Biochemist: The target is an HMA domain-containing protein from a Bacillota bacterium.

Target sequence: MRAPGASCDTGHAITAADPRCGFTTRGVVRMKRQMFLFRDLTCPTCAAKLEASVRKMEGVRSASVSFATGALTVEYDEAVVSPEQIAQVVRALNLSVASVIDRPQG

Starting minibinder: SDPEEAIEAYHEMGKKKGNYEEAAEIFVKNAKDNIKEILKVLKELAKKNPEYREFYKPVKEYAEKLS

Co-folded model of the target and the binder:
């Protein structure tokens, strides 16, 4: 006897999404919102350049840099772009990320 | 940018790392001239939510060092 494959528990009502079953709804938004907190964002031109560079990335829906708080807020489609790819753009501009904070969608 | 959202993010960084002093230092350095507004908002948040009191103390201390 071969080992059985994975199966779903279908005996109970499932809320909108269940990734184990492949019963993900197509209406579920894959957008993720994060804040990248920088160690030292001292250059307004650098902030503008970062904002523009991240905004042009495929899968990024919005990007906003606050020079006043040293943070990049980004909303992106996690099926298209990864947080590592965003972090690489940040580092290519010689900015050091202190932390990445997940923010809830509105 | 909303100061309250920024305060929440830096507080979360300190909470995750277990180091409010590092988070506070970075926040104050980045805030520059906006630190007075940030301190006002953070003080009010700390009155409502004790979690922010532990973060308010080092933010205020670092801001005073730089002034």
């Amino acid at each position: 006897m071969r080992a059985p494959g994975a199966s779903c528990d279908t005996g109970h009502a499932i809320t909108a999404a269940d990734p184990r079953c492949g019963f993900t709804t197509r209406g579920v938004v894959r957008m993720k919102r994060q804040m990248f907190l920088f160690r030292d964002l001292t250059c307004p031109t650098c902030a503008a350049k970062l904002e523009a560079s991240v905004r042009k990335m495929e899968g990024v829906r919005s990007a906003s840099v606050s020079f006043a708080t040293g943070a990049l807020t980004v909303e992106y489609d996690e099926a298209v772009v990864s947080p590592e790819q965003i972090a690489q753009v940040v580092r290519a501009l010689n900015l050091s990320v202190a932390s990445v904070i997940d923010r809830p969608q509105g | 940018s909303d100061p309250e959202e920024a305060i929440e993010a830096y507080h979360e960084m300190g909470k995750k790392k277990g180091n409010y002093e590092e988070a506070a230092e970075i926040f104050v350095k980045n805030a520059k001239d906006n630190i007075k507004e940030i301190l006002k908002v953070l003080k009010e948040l700390a009155k409502k939510n004790p979690e922010y009191r532990e973060f308010y103390k080092p933010v205020k201390e670092y801001a005073e060092k730089l002034s």

Structural biologist: However plausible, the structures and binding effects discussed here are predicted, not measured.

Biochemist: What does Tyr10→Leu + Lys32→Arg do to the binder?

Structural biologist: It scores far below the starting design, which remains the incumbent. Binder Tyr10, in helix 1, rests against target Leu37 and Thr69 and hydrogen-bonds to the Thr69 backbone, while loop residue Lys32 grazes target Thr42. The candidate cannot be placed reliably on the target. Leucine lacks both the ring and the hydroxyl, but this pairing alone cannot assign blame.

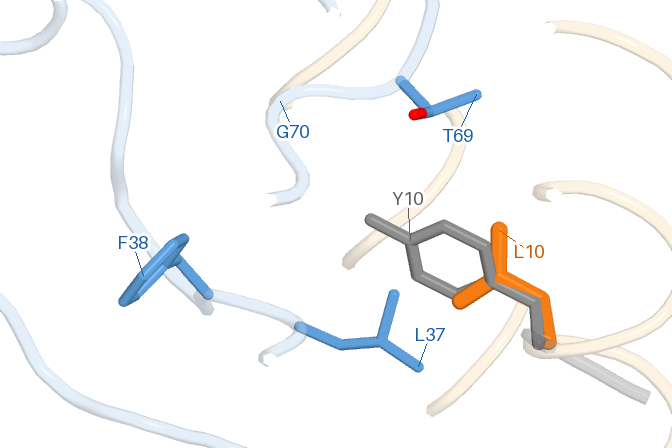
Tyr10→Leu, with the old side chain in gray, the new one in orange, and target Leu37, Phe38, Thr69 and Gly70 in blue. In every panel, a dashed line is a polar contact in that particular model; some don't hold up in repeat predictions, and the text doesn't count them.

Biochemist: How about Ala9→Val + Ile26→Gln?

Structural biologist: That scores far below the incumbent, with no dependable binding geometry. Ala9 in helix 1 fits against target Met35 and Leu37, and Ile26 in helix 2 lies against target Arg39. Valine may crowd a tight spot, glutamine may spoil a nonpolar contact, or both.

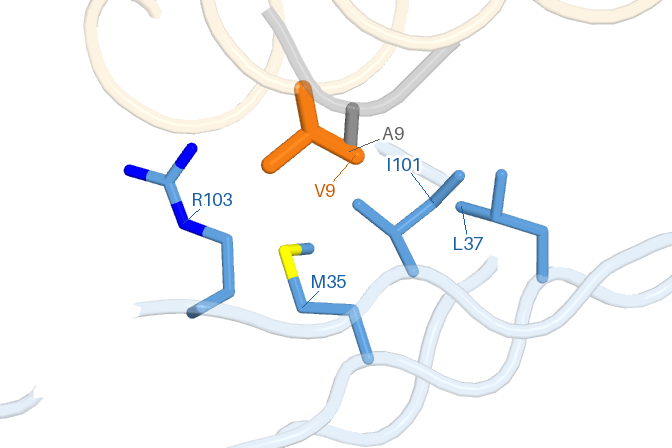
Ala9→Val beside target Met35, Leu37, Ile101 and Arg103.

Biochemist: And Ile26→Lys alone?

Structural biologist: It also scores far below. Isoleucine offered target Arg39 an uncharged surface, whereas the lysine candidate yields no convincing complex. A positive charge beside that arginine probably repels it, besides giving up the branched hydrophobic packing.

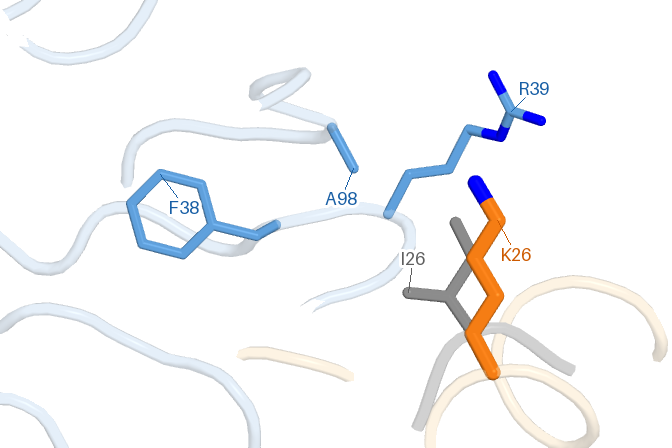
Ile26→Lys with target Phe38, Arg39 and Ala98.

Biochemist: What about Lys32→Arg by itself?

Structural biologist: It scores about level with the incumbent and is not kept. Arginine settles against target Thr42, which lysine only brushed, and binder Ala9 gains contact with target Ile101. Since the mutation is tolerated here, Tyr10→Leu probably did the damage in the earlier pair.

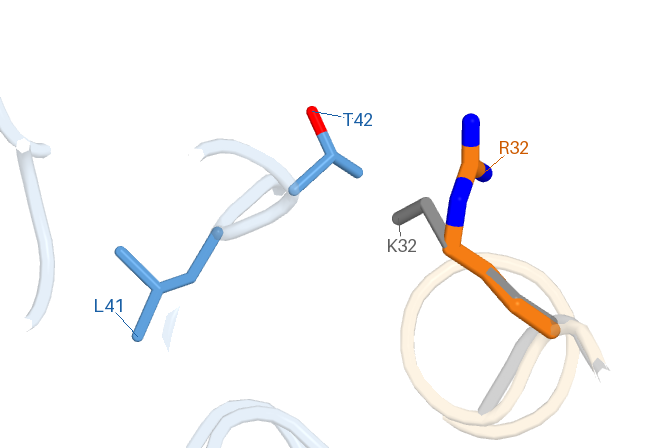
Lys32→Arg near target Leu41 and Thr42.

Biochemist: What comes of Glu5→Asn + Tyr10→Phe?

Structural biologist: This helix 1 pair scores below the incumbent. Binder Glu5 forms salt bridges with target Arg33 and Arg103 and leans on Met35; the shorter, neutral asparagine only skims Met35 and Arg103. Phenylalanine keeps target Leu37 but loses the packing and hydrogen bond at Thr69, although binder Asn30 picks up similar contacts. Either mutation could be responsible.

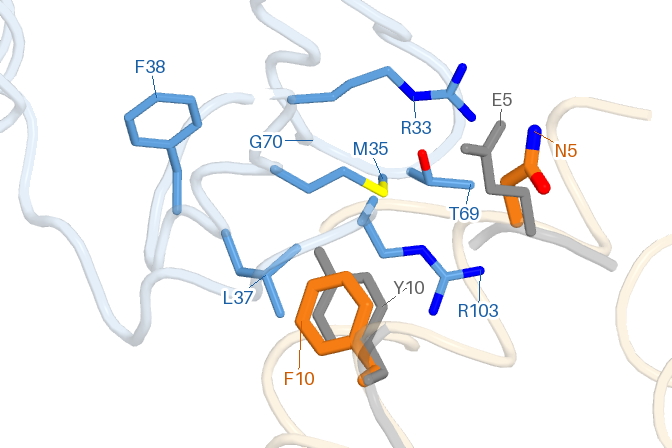
Glu5→Asn + Tyr10→Phe among target residues including Arg33, Met35, Leu37, Thr69 and Arg103.

Biochemist: And Ser1→Tyr + Glu8→Gln?

Structural biologist: The candidate scores below the incumbent. The binder's terminal serine lightly met target Ser66 and Thr69, and tyrosine lies against Ala68 instead. In helix 1, the salt bridge from Glu8 to target Arg103 becomes a hydrogen bond. Losing the charge may cost more than the ring adds, though the effects are not separated.

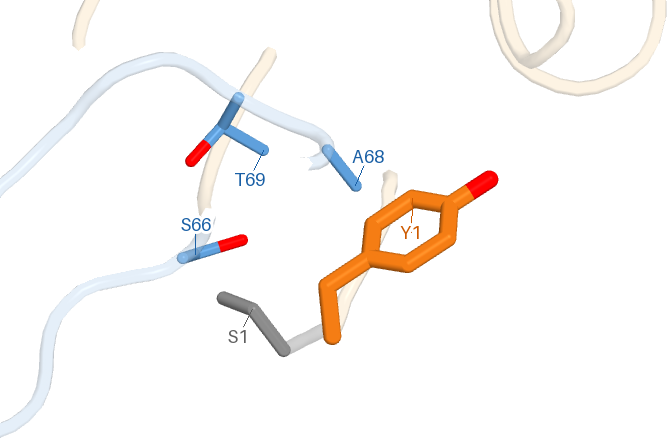
Ser1→Tyr with target Ser66, Ala68 and Thr69.

Biochemist: How does Met13→Gln fare?

Structural biologist: It scores below. From helix 1, methionine spans target Leu37, Ala98 and Ser99; glutamine retains Leu37 and Ser99 but loses Ala98. The side chains are similar in length, so this strand surface seems to prefer a nonpolar thioether to an amide that must shed water.

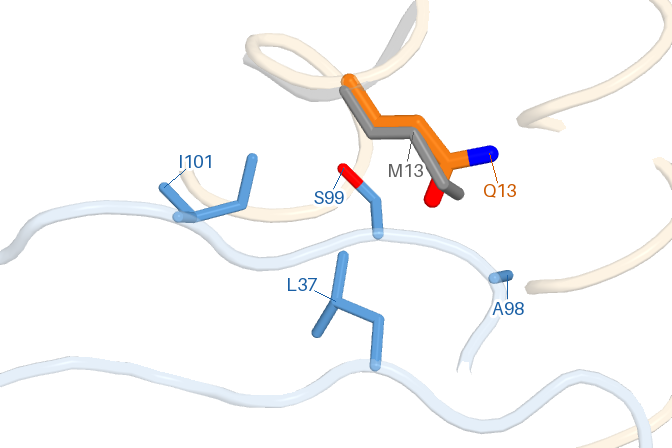
Met13→Gln against target Leu37, Ala98, Ser99 and Ile101.

Biochemist: What happens with Asn30→Thr + Lys32→Met?

Structural biologist: Together they score far below the incumbent. Asn30, in helix 2, hydrogen-bonds to the backbone of target Phe38 and touches Gly70; threonine keeps only Gly70. Methionine in the loop finds no lasting partner. Binder Glu5 also loses its bridge to target Arg33, and binder Tyr10 its packing against Thr69. The missing amide is a plausible cause, but it is not isolated.

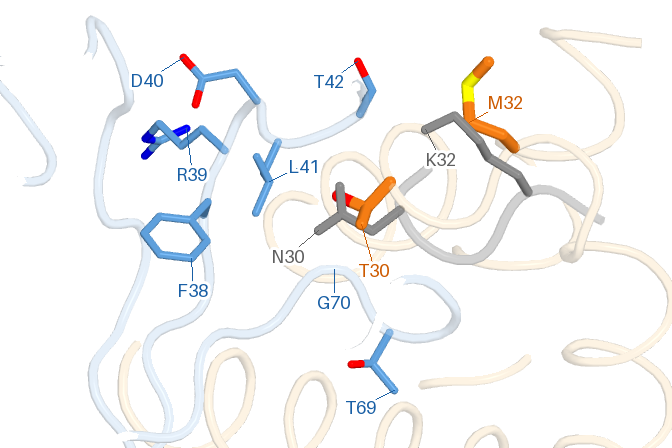
Asn30→Thr + Lys32→Met beside target residues including Phe38, Leu41, Thr42 and Gly70.

Biochemist: And Glu12→Lys?

Structural biologist: That scores below the incumbent. Either side chain reaches from helix 1 to target Ile101, but lysine brings a positive charge near target Arg103, and binder Tyr10 loses its packing against Thr69. Repulsion is the likely explanation.

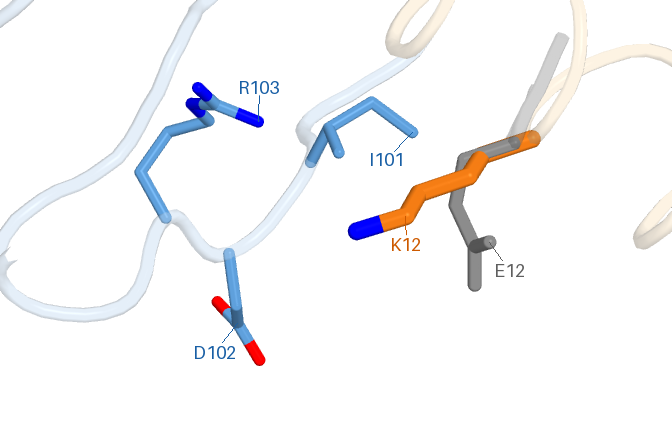
Glu12→Lys with target Ile101, Asp102 and Arg103.

Biochemist: What about Ala46→Val?

Structural biologist: It scores above the starting design and becomes the incumbent. Neither alanine nor valine at this helix 3 position makes steady contact with the target. Binder Ala9 gains target Ile101, but that also happened with Lys32→Arg, without benefit. Valine might improve the binder's internal packing; the contacts do not settle it.

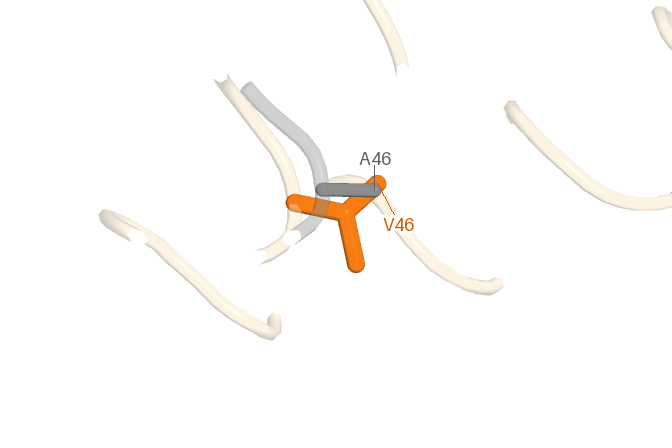
Ala46→Val, with no target residue near enough to draw.

Biochemist: With Val46 in place, what does Asn30→Gln do?

Structural biologist: It scores below the new incumbent, where Asn30 hydrogen-bonds to the backbones of target Phe38 and Leu41 and touches Gly70. Glutamine keeps the Leu41 bond, but merely rests against Phe38 and loses Gly70. Its extra methylene probably pushes the amide out of register.

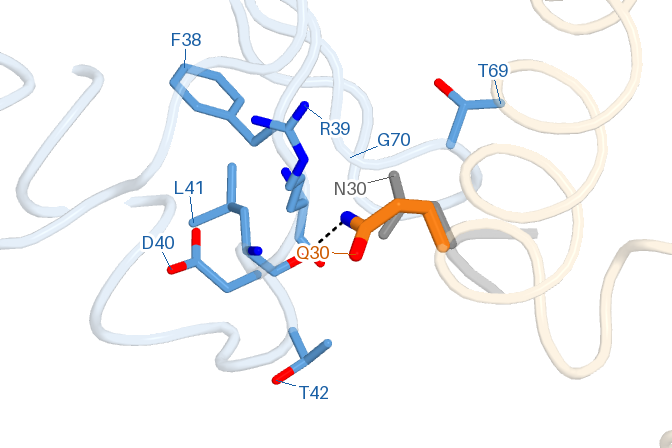
Asn30→Gln near target residues including Phe38, Leu41 and Gly70.

Biochemist: And Asn30→Glu?

Structural biologist: Glutamate scores far below the incumbent, and no trustworthy docking arrangement emerges. It is longer than asparagine, charged, and unable to donate a hydrogen bond, which probably makes it a poor partner for the target backbone at Phe38 and Leu41.

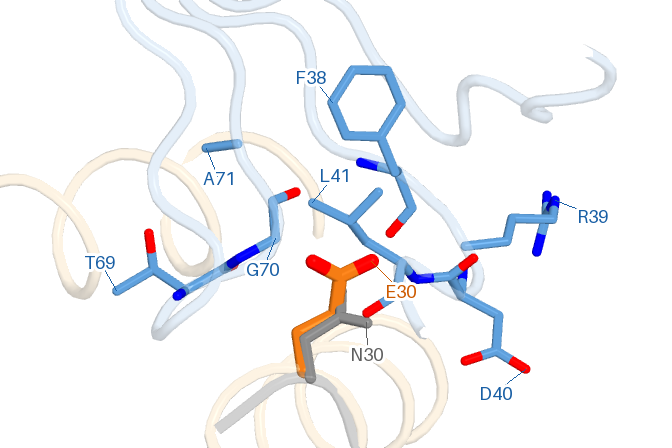
Asn30→Glu overlaid on the incumbent's pose, with target residues including Phe38, Asp40, Leu41 and Gly70.

Biochemist: How about Lys16→Ala + Asn30→Asp?

Structural biologist: This too scores far below, without a reliable placement. Lys16 in helix 1 hydrogen-bonds to the backbone of target Val100, which alanine's side chain cannot do. Aspartate preserves asparagine's size but trades its donor group for a charge. That fits a need for a neutral amide, although losing Lys16 may contribute.

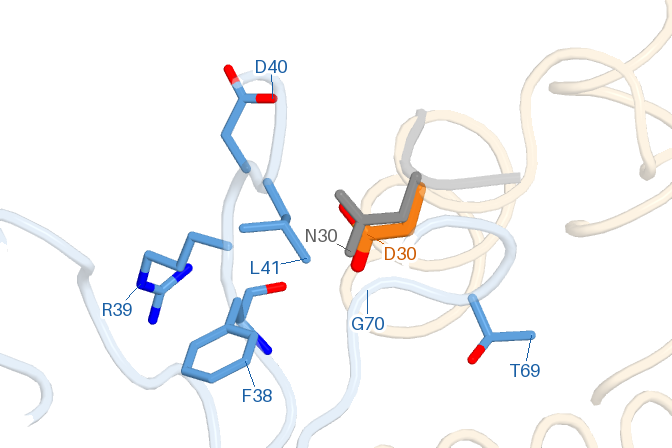
Asn30→Asp overlaid on the incumbent's pose, with target residues including Phe38, Asp40, Leu41 and Gly70.

Biochemist: What comes of Asp33→Tyr + Pro58→Phe?

Structural biologist: The pair scores above the incumbent, so both mutations join Val46. Neither position 33, in a loop, nor position 58, in helix 4, holds a steady target contact before or after, so the contacts leave the gain unexplained. Replacing proline could regularize the helix, but neither mutation can be credited alone.

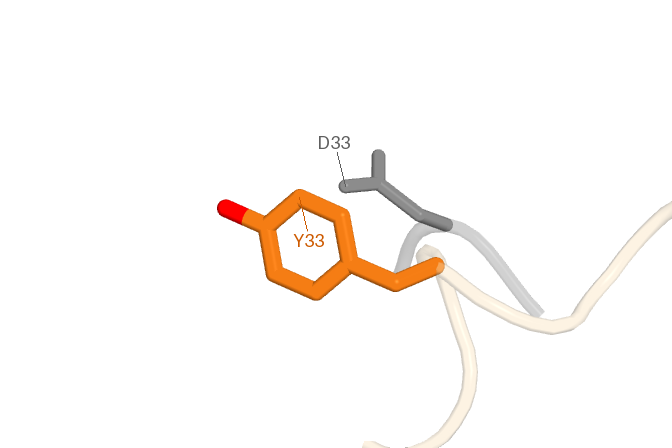
Asp33→Tyr, with no target residue close enough to show.

Biochemist: What does Lys32→Arg do on this background?

Structural biologist: Here it scores far below the incumbent. Lys32 has no stable target partner, whereas arginine hydrogen-bonds to the target's Leu41 backbone, lies against Phe67 and Ala68, and pairs its backbone with that of Ala68. Binder Tyr33 gains target Ala68 and Thr69. Meanwhile, binder Asn30 trades its backbone bond with target Leu41 for one with Arg39, binder Glu5 loses Met35, and binder Tyr10 loses a bond to the Gly70 backbone. The loop's new contacts may pull the binder out of its better seating. A mutation tolerated earlier need not stay tolerated.

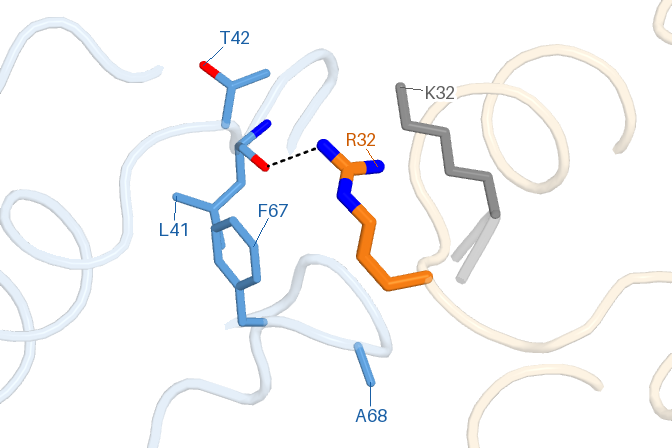
Lys32→Arg with target Leu41, Thr42, Phe67 and Ala68.

Biochemist: And Ile38→Val?

Structural biologist: It scores far below the incumbent. Neither residue at this helix 3 site steadily touches the target, yet binder Glu5 loses its bridge to target Arg33, and both Glu5 and Ala9 leave target Met35. Binder Tyr10 gains packing against target Thr69, and binder Lys32 engages Phe67 and Ala68. Removing a methyl group may alter the core enough to tilt helix 1.

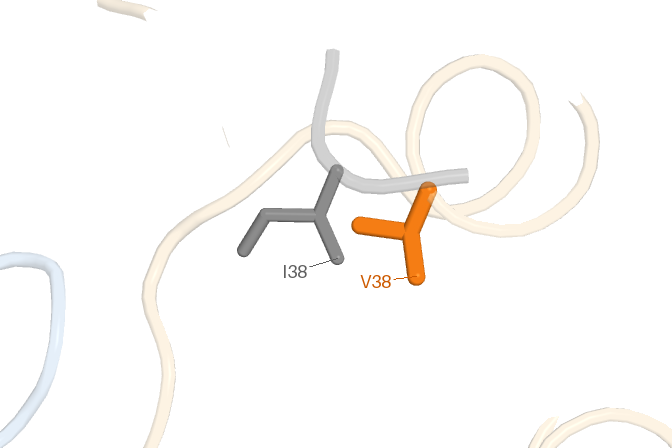
Ile38→Val, with no target residue within drawing range.

Biochemist: What about Ile38→Val + Lys40→Arg?

Structural biologist: That scores far below as well, and the incumbent stays. Both helix 3 positions remain without steady target contacts. Binder Lys32 again engages target Phe67 and Ala68, while binder Glu5 loses its bridges to Arg33 and Arg103, and binder Ala9 loses Met35. The resemblance to Ile38→Val alone suggests that valine drives the loss, with no rescue from arginine.

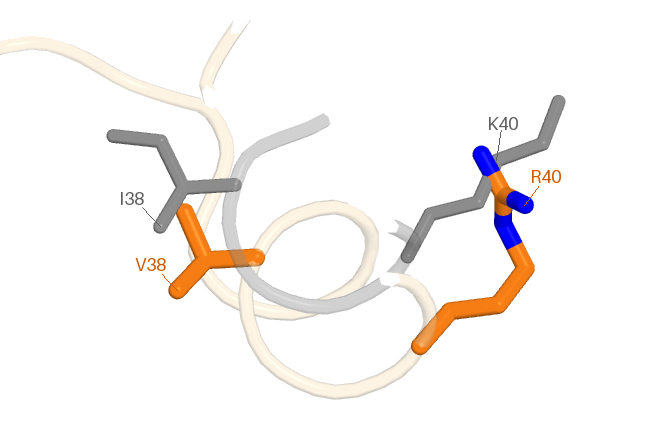
Ile38→Val + Lys40→Arg, with no target residue near enough to appear.

Biochemist: Which design is best overall?

Structural biologist: The one carrying Ala46→Val + Asp33→Tyr + Pro58→Phe. It scores far above the start, and its interface is predicted with confidence.

Its sequence: SDPEEAIEAYHEMGKKKGNYEEAAEIFVKNAKYNIKEILKVLKELVKKNPEYREFYKFVKEYAEKLS

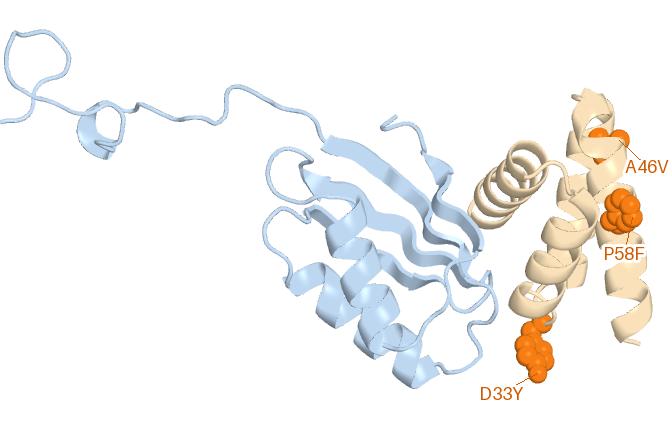
The whole final complex, with the target pale blue, the binder pale orange, and side chains that differ from the start as orange spheres.

Biochemist: So what does this target want from a binder?

Structural biologist: The predictions favor nonpolar packing flanked by acidic residues. On binder helix 1, small Ala9 and flexible Met13 cover the target strands around Met35, Leu37, Ala98 and Ile101. Tyr10 supplies a ring for target Leu37 and a hydroxyl for the Thr69 and Gly70 backbones, while binder Lys16 and Lys17 bond to the target backbone at Val100 and Ala98. Glutamates at binder positions 5, 8 and 12 suit the region around target Arg33 and Arg103. On helix 2, Glu22 and hydrophobic Ile26 meet target Arg39, and position 30 does best with asparagine's short, neutral amide facing the target's Phe38 and Leu41 backbones.

They disfavor positive charge at binder positions 12 and 26, an amide at 13, and acidic or longer replacements at 30. Away from the interface, they favor keeping Ile38 and Val46, with Tyr33 and Phe58 as a pair. Extra loop contacts with target Phe67 and Ala68 are not expected to strengthen binding when they come at the expense of helix 1.